The starting design is a 71-residue minibinder with three helices, set against a NUDIX domain-containing protein from Nonomuraea.

Target sequence: MANHRDSVQRVGAYAICINEEAAILLSRFAEPDCRWGPPGGGVEHGEHPADGVVREVHEETGYRVKVVRLLGVHSNVWHSPDAEVHATNLLYEVAVVGGCLQNETGGSSDQAAWVSLAELPERRHTELLDVGLDLFRCSPPEGRIDVTA

Starting design: SIAKDTEILIKALLEFLSMLRSGDASPEEIEFVLYKIEYATFALEVAVYFKYFGGDGDDDDDDRFRRRFRR

Predicted structure:
């Protein structure tokens, strides 16, 4: 059971970027996870989440992007060996403005790719990706996807 | 491509029809095939939008695209 010091709040920022070919820009967690997901990660201390998502997309994929809009918020709790983490993940729609596709070196992801939306069900991916795409398609007023509705 | 995404949708629909005819599919199998149908349909919507409505370089294609998927 985590004590008060072992329970942390984390803010993440993640990108939904869909191109003209109906493909989405994704990064893959390095071994052993290997799931695909929206590029993104932890927002640094003092950093605006919109700046955080731009930085993380560049680190993980090589692209420079601009934020188009905030899509919504995902909230989940997960456990690391050191802590129980309550993650508040902001999802942004972004558009590529420069750069070229490159894999991250030395980080938590090991591959970046454009992945066909039609092929996503057959590819291992995070629940965060499905949430992001639902937010993109539905634009709910609260900015959340209600799994019971 | 639109043609490839259409083939994916057709395969998913035929898979679903086969499940209905057999009556043996589990709820999980039905949910998965509906999930495939959902994403193939979404991919077609995006691809058709860009090919037929977003190919004009003078328009604000991003605005029309967002309006289609904003609710």

The binder's second helix supplies most of the interface. Its Tyr39, Phe42 and Ala43 cover a hydrophobic patch that includes target Leu117, Pro121, Leu133 and Phe136, while its Lys36 and Glu38 form salt bridges with target Glu122 and Arg137, respectively. The first helix meets target Ala118 and Glu119, and the third reaches target Glu93 and Phe136.

All structures and outcomes here are computed predictions, so real binding may differ. Each trial is compared with the working design, the best so far.

## Trial 1: R70I

Binder Arg70, in the tail, lies against the like-charged target Arg69. If R70I is introduced, predicted binding stays about the same. Ile70 has no stable contact, so any relief from repulsion may be offset by lost packing. The substitution is not kept.

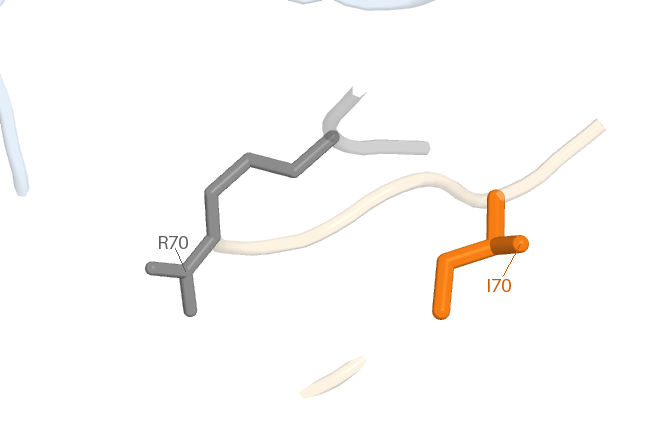
R70I, with the old binder overlaid on the new pose, old side chain gray and new orange; target residues, blue in other close-ups, are too distant to draw. Dashes in these pictures mark polar contacts in a single prediction; only those that persist from model to model count as bonds in the text.

## Trial 2: V46A, R66P, R71D

Binder Val46 rests on target Ala22, binder Arg66 pairs with target Glu93, and binder Arg71 grazes target Cys138 and Ser139. The variant's predicted affinity sinks far below the working design's. Ala46 only brushes the target, Pro66 and Asp71 hold no contacts, and binder Phe69 and Arg70 also let go. Proline may disrupt the third helix while alanine leaves a gap, but their effects cannot be separated. None is kept.

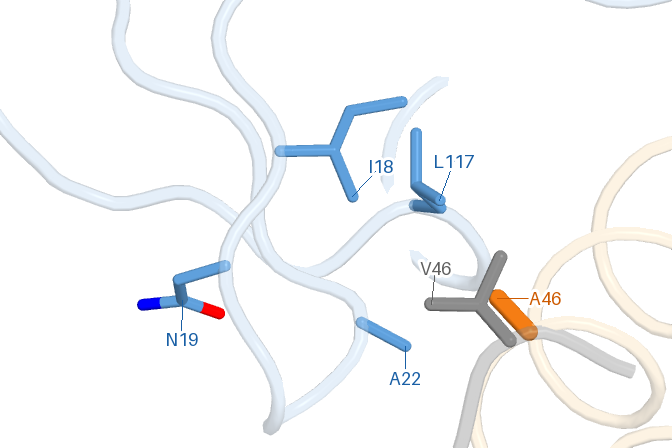
V46A beside target Ile18, Asn19, Ala22 and Leu117.

## Trial 3: D5T, F32N, R66E

Binder Asp5 skims target Ala118, binder Phe32 leans on target Pro121, and binder Arg66 bridges to target Glu93. With these substitutions, the binder ends up binding worse in the model. Thr5 and Asn32 find no lasting partners, and Glu66 touches target Arg69 instead. Losing the aromatic contact or the salt bridge could each contribute. The set is dropped.

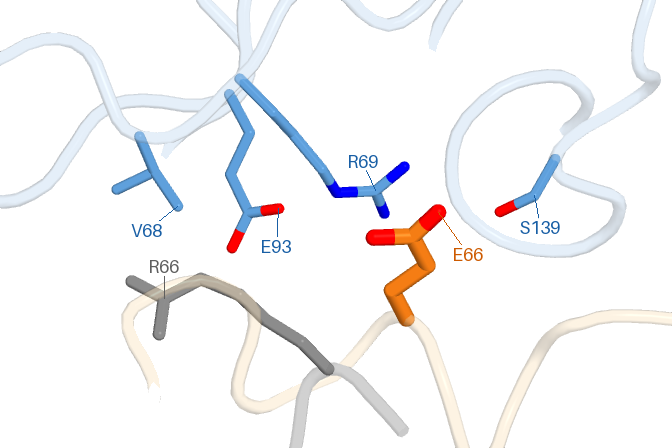
R66E among target Val68, Arg69, Glu93 and Ser139.

## Trial 4: F65Y

Binder Phe65, in the third helix, sits against target Phe136. If F65Y is introduced, binding is expected to stay about the same. Tyrosine preserves that ring contact, and its hydroxyl appears to add little. The working design stands.

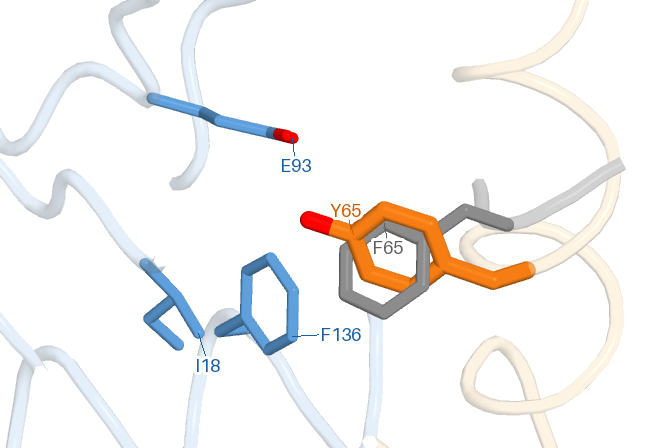
F65Y near target Ile18, Glu93 and Phe136.

## Trial 5: D5N

Binder Asp5, in the first helix, lightly touches target Ala22, Ser116 and Ala118. The D5N variant's computed affinity stays about level. Asn5 makes the same glancing contacts, suggesting that the charge matters little here. Asp5 stays.

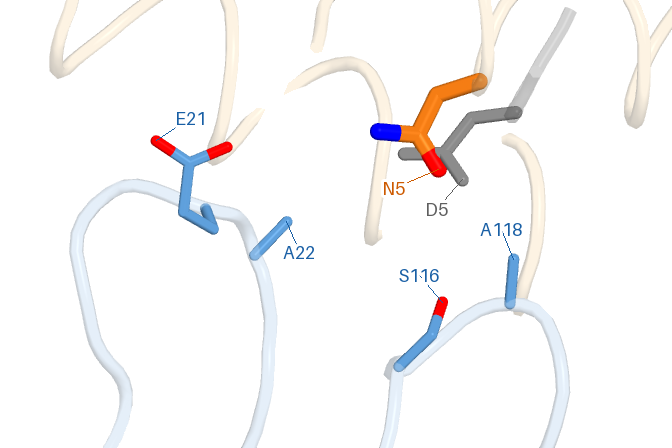
D5N near target Glu21, Ala22, Ser116 and Ala118.

## Trial 6: E38D

Binder Glu38 pairs with target Arg137 but also lies near the negatively charged target Asp134. With E38D, the binder ends up with better predicted binding. Asp38, one methylene shorter, retains the salt bridge without approaching Asp134 so closely, which probably eases repulsion while preserving attraction. E38D enters the working design.

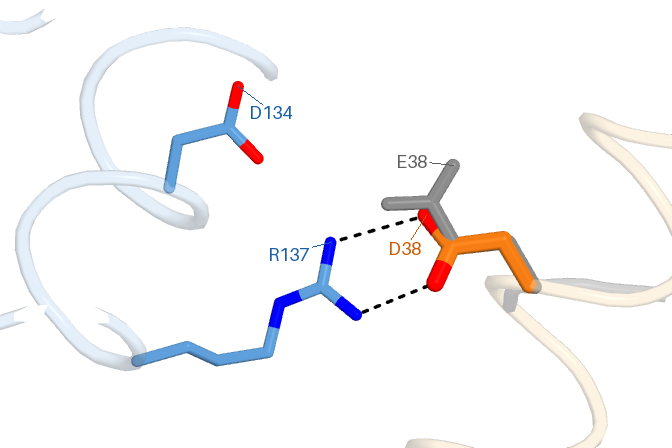
E38D with target Asp134 and Arg137.

## Trial 7: D56A

Binder Asp56 sits in a loop near another acidic residue, target Glu20. If D56A is introduced, modelled binding stays about the same. Ala56 makes no lasting contact; repulsion may cost little in a loop that can move away. The substitution is not kept.

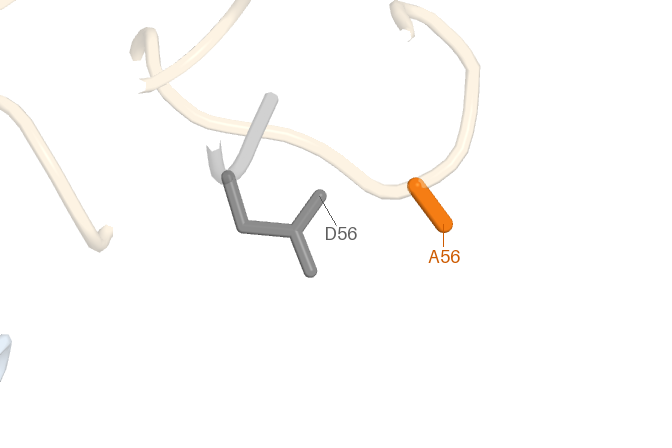
D56A, with the old binder overlaid on the new pose and no target residue near enough to draw.

## Trial 8: I8L, Y35F, A43R

Binder Ile8 touches target Ala118, binder Tyr35 hydrogen-bonds to target His125 and Asp130, and binder Ala43 fits against target Leu117 and Ala118. The variant's predicted affinity falls far below the working design's. It cannot be placed reliably on the target, so its contacts are unknown. A bulky, charged arginine in a snug hydrophobic site is a plausible cause, though the missing hydroxyl at 35 or the altered branching at 8 may contribute. All are discarded.

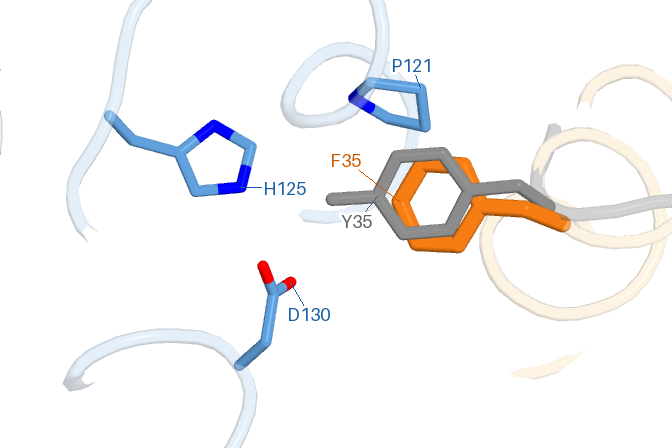
Y35F, with the variant overlaid on the earlier design's pose, beside target Pro121, His125 and Asp130.

## Trial 9: Y35K, A47L, F65Y

Binder Tyr35 contacts target Pro121, His125 and Asp130, binder Ala47 scarcely reaches target Glu20 and Ala22, and binder Phe65 meets target Phe136. With this combination, the binder ends up binding better in the model.

Lys35 keeps the Pro121 contact and His125 hydrogen bond while forming a salt bridge with Asp130. Leu47 settles against target Glu21 and Ala22, whereas Tyr65 disengages. Binder Phe42 also gains contact with target Ile18. The new charge pair and fuller packing probably explain the gain, though neither is tested alone. All three substitutions join the working design.

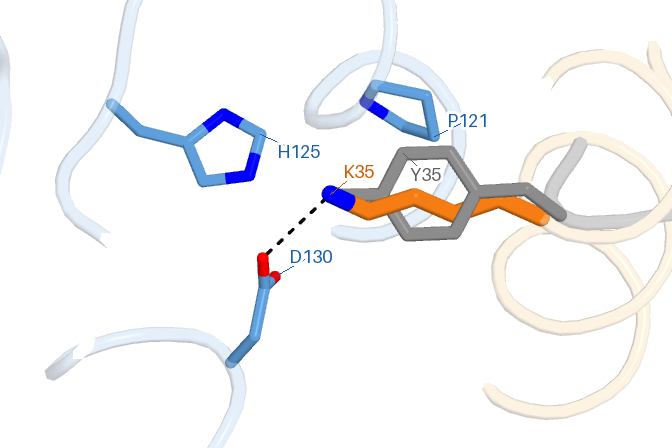
Y35K with target Pro121, His125 and Asp130.

## Trial 10: D24E, G55S, D59I

Binder Asp24, Gly55 and Asp59 occupy loops with no stable hold on the target. If these substitutions are introduced, predicted binding stays about the same. The replacements also remain unengaged, which likely explains the tolerance. None is kept.

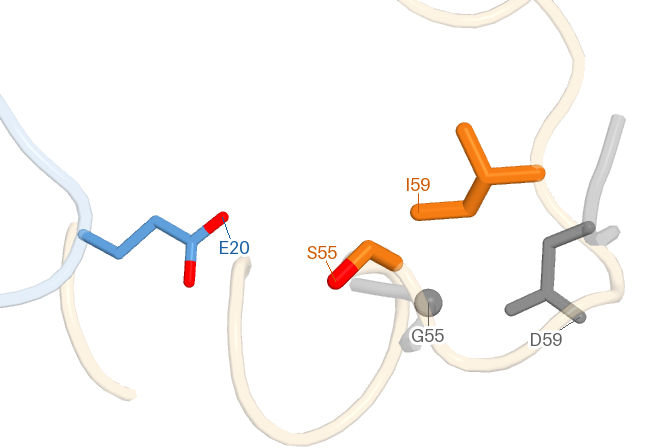
G55S and D59I with target Glu20.

## Trial 11: Y39F

Binder Tyr39 nestles among target Leu120, Pro121 and Leu133 and hydrogen-bonds to target Asp130. The Y39F variant's modelled affinity stays about level. Phe39 loses the hydrogen bond but retains the packing and adds target Leu117, suggesting that the ring matters more than the hydroxyl. Tyr39 stays.

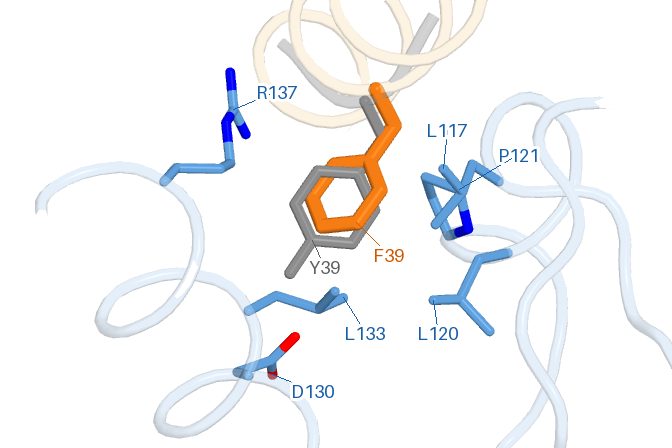
Y39F among target Leu117, Leu120, Pro121, Asp130 and Leu133.

## Trial 12: G57N

Binder Gly57 is a loop residue without a regular target partner. With G57N, the binder is predicted to bind about as well as before. Asn57 finds no partner either, so the position seems peripheral. The working design is unchanged.

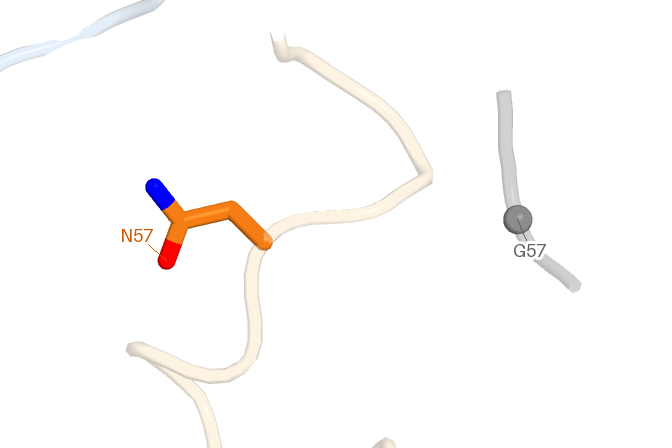
G57N, with the old binder overlaid on the new pose and the target too distant to draw.

## Trial 13: Y39F, D56A, R67E

Binder Tyr39 lies on the hydrophobic patch, while binder Asp56 and Arg67 currently make no persistent contact. If these substitutions are introduced, computed binding stays about the same. Phe39 again reaches target Leu117. The first helix loses contacts with target Ala118 and Glu119, but gains around target Ile18, Asn19 and Glu21 may compensate. The set is not kept.

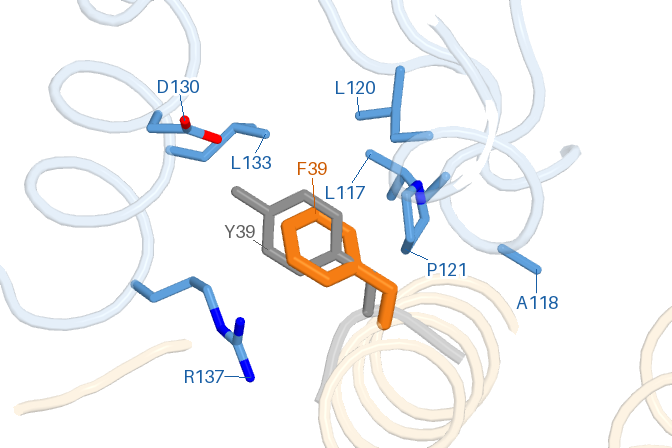
Y39F with target Leu117, Ala118, Leu120, Pro121 and Leu133.

## Trial 14: Y39F, F42M, V46T

Binder Tyr39 bonds to target Asp130, binder Phe42 spans target Ile18, Leu117, Phe136 and Arg137, and binder Val46 touches target Ala22. The variant's predicted affinity drops far below the working design's. Met42 picks up target Leu133 but misses Ile18 and Phe136, and binder Ala43 parts from Leu117. Phe39 stays on the patch, and Thr46 still meets Ala22. Methionine probably cannot replace the broad ring, and threonine may bury a hydroxyl unfavorably. None is kept.

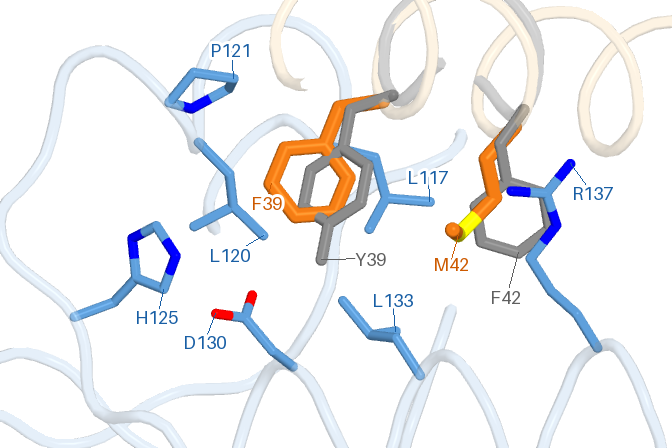
Y39F and F42M among target Leu117, Pro121, Leu133 and Arg137.

## Trial 15: R64E

Binder Arg64, in the third helix, does not consistently touch the target. With R64E, predicted binding ends up about where it was. Glu64 is equally detached, so the charge reversal likely goes unfelt. Arg64 stays.

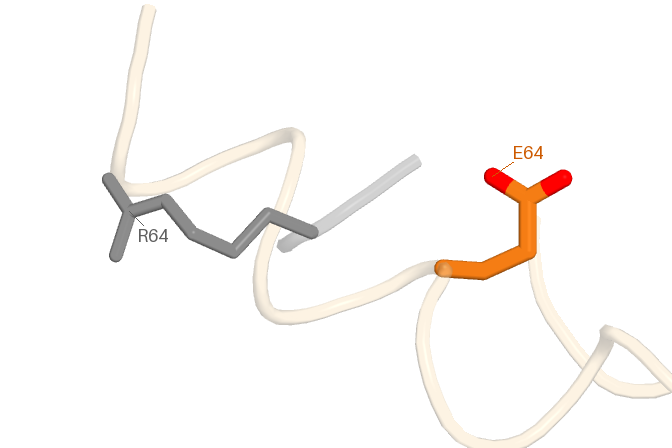
R64E, with the old binder overlaid on the new pose and no target residue within drawing range.

## Trial 16: Y39F, F42M, D59I

Binder Tyr39 and Phe42 cover the hydrophobic patch, while binder Asp59 has no steady partner. If these substitutions are introduced, binding is predicted to weaken. Met42 again misses target Ile18 and Phe136, Phe39 retains its packing, and Ile59 stays free. Since Y39F and D59I are tolerated in earlier trials, F42M is the likeliest cause. The larger loss in trial 14 then suggests an added cost from V46T. The set is dropped.

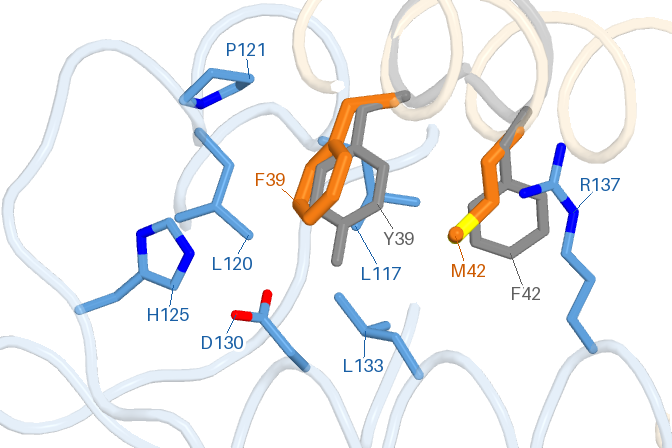
Y39F and F42M beside target Leu117, Leu120, Leu133 and Arg137.

## What the target favors

The best design overall carries Y35K, E38D, A47L and F65Y. Its interface is modelled with confidence, and it is predicted to bind better than the start.

Final design: SIAKDTEILIKALLEFLSMLRSGDASPEEIEFVLKKIDYATFALEVLVYFKYFGGDGDDDDDDRYRRRFRR

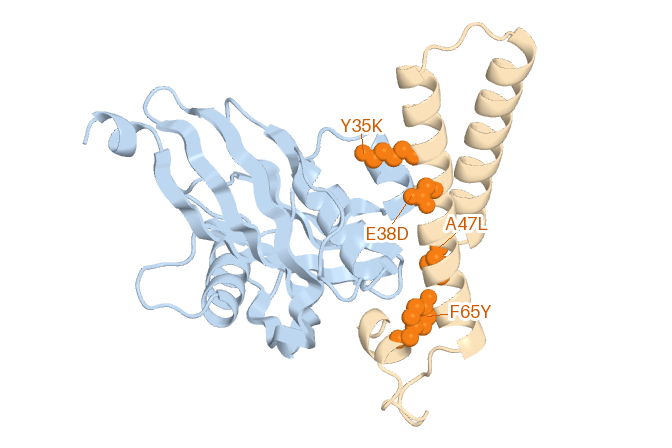
The final complex, with the target pale blue, the binder pale orange and the side chains changed from the start as orange spheres.

The predictions favor a hydrophobic face on the binder's second helix: tyrosine or phenylalanine at 39, phenylalanine at 42, and probably a small residue at 43, valine at 46 and leucine at 47. Binder Phe32 and Ile8 extend the cover over target Pro121 and Ala118.

Around this face, they favor matched charges of suitable length. Aspartate at binder position 38 reaches target Arg137 while avoiding target Asp134, and binder lysines at 4, 35 and 36 pair with target Glu119, Asp130 and Glu122, respectively.

The loop substitutions bring no predicted gain. The changes to avoid, each seen only in combination, are losing the ring at binder position 32 or 42, adding bulk and charge at 43, making 46 smaller or polar, and placing proline or glutamate at 66.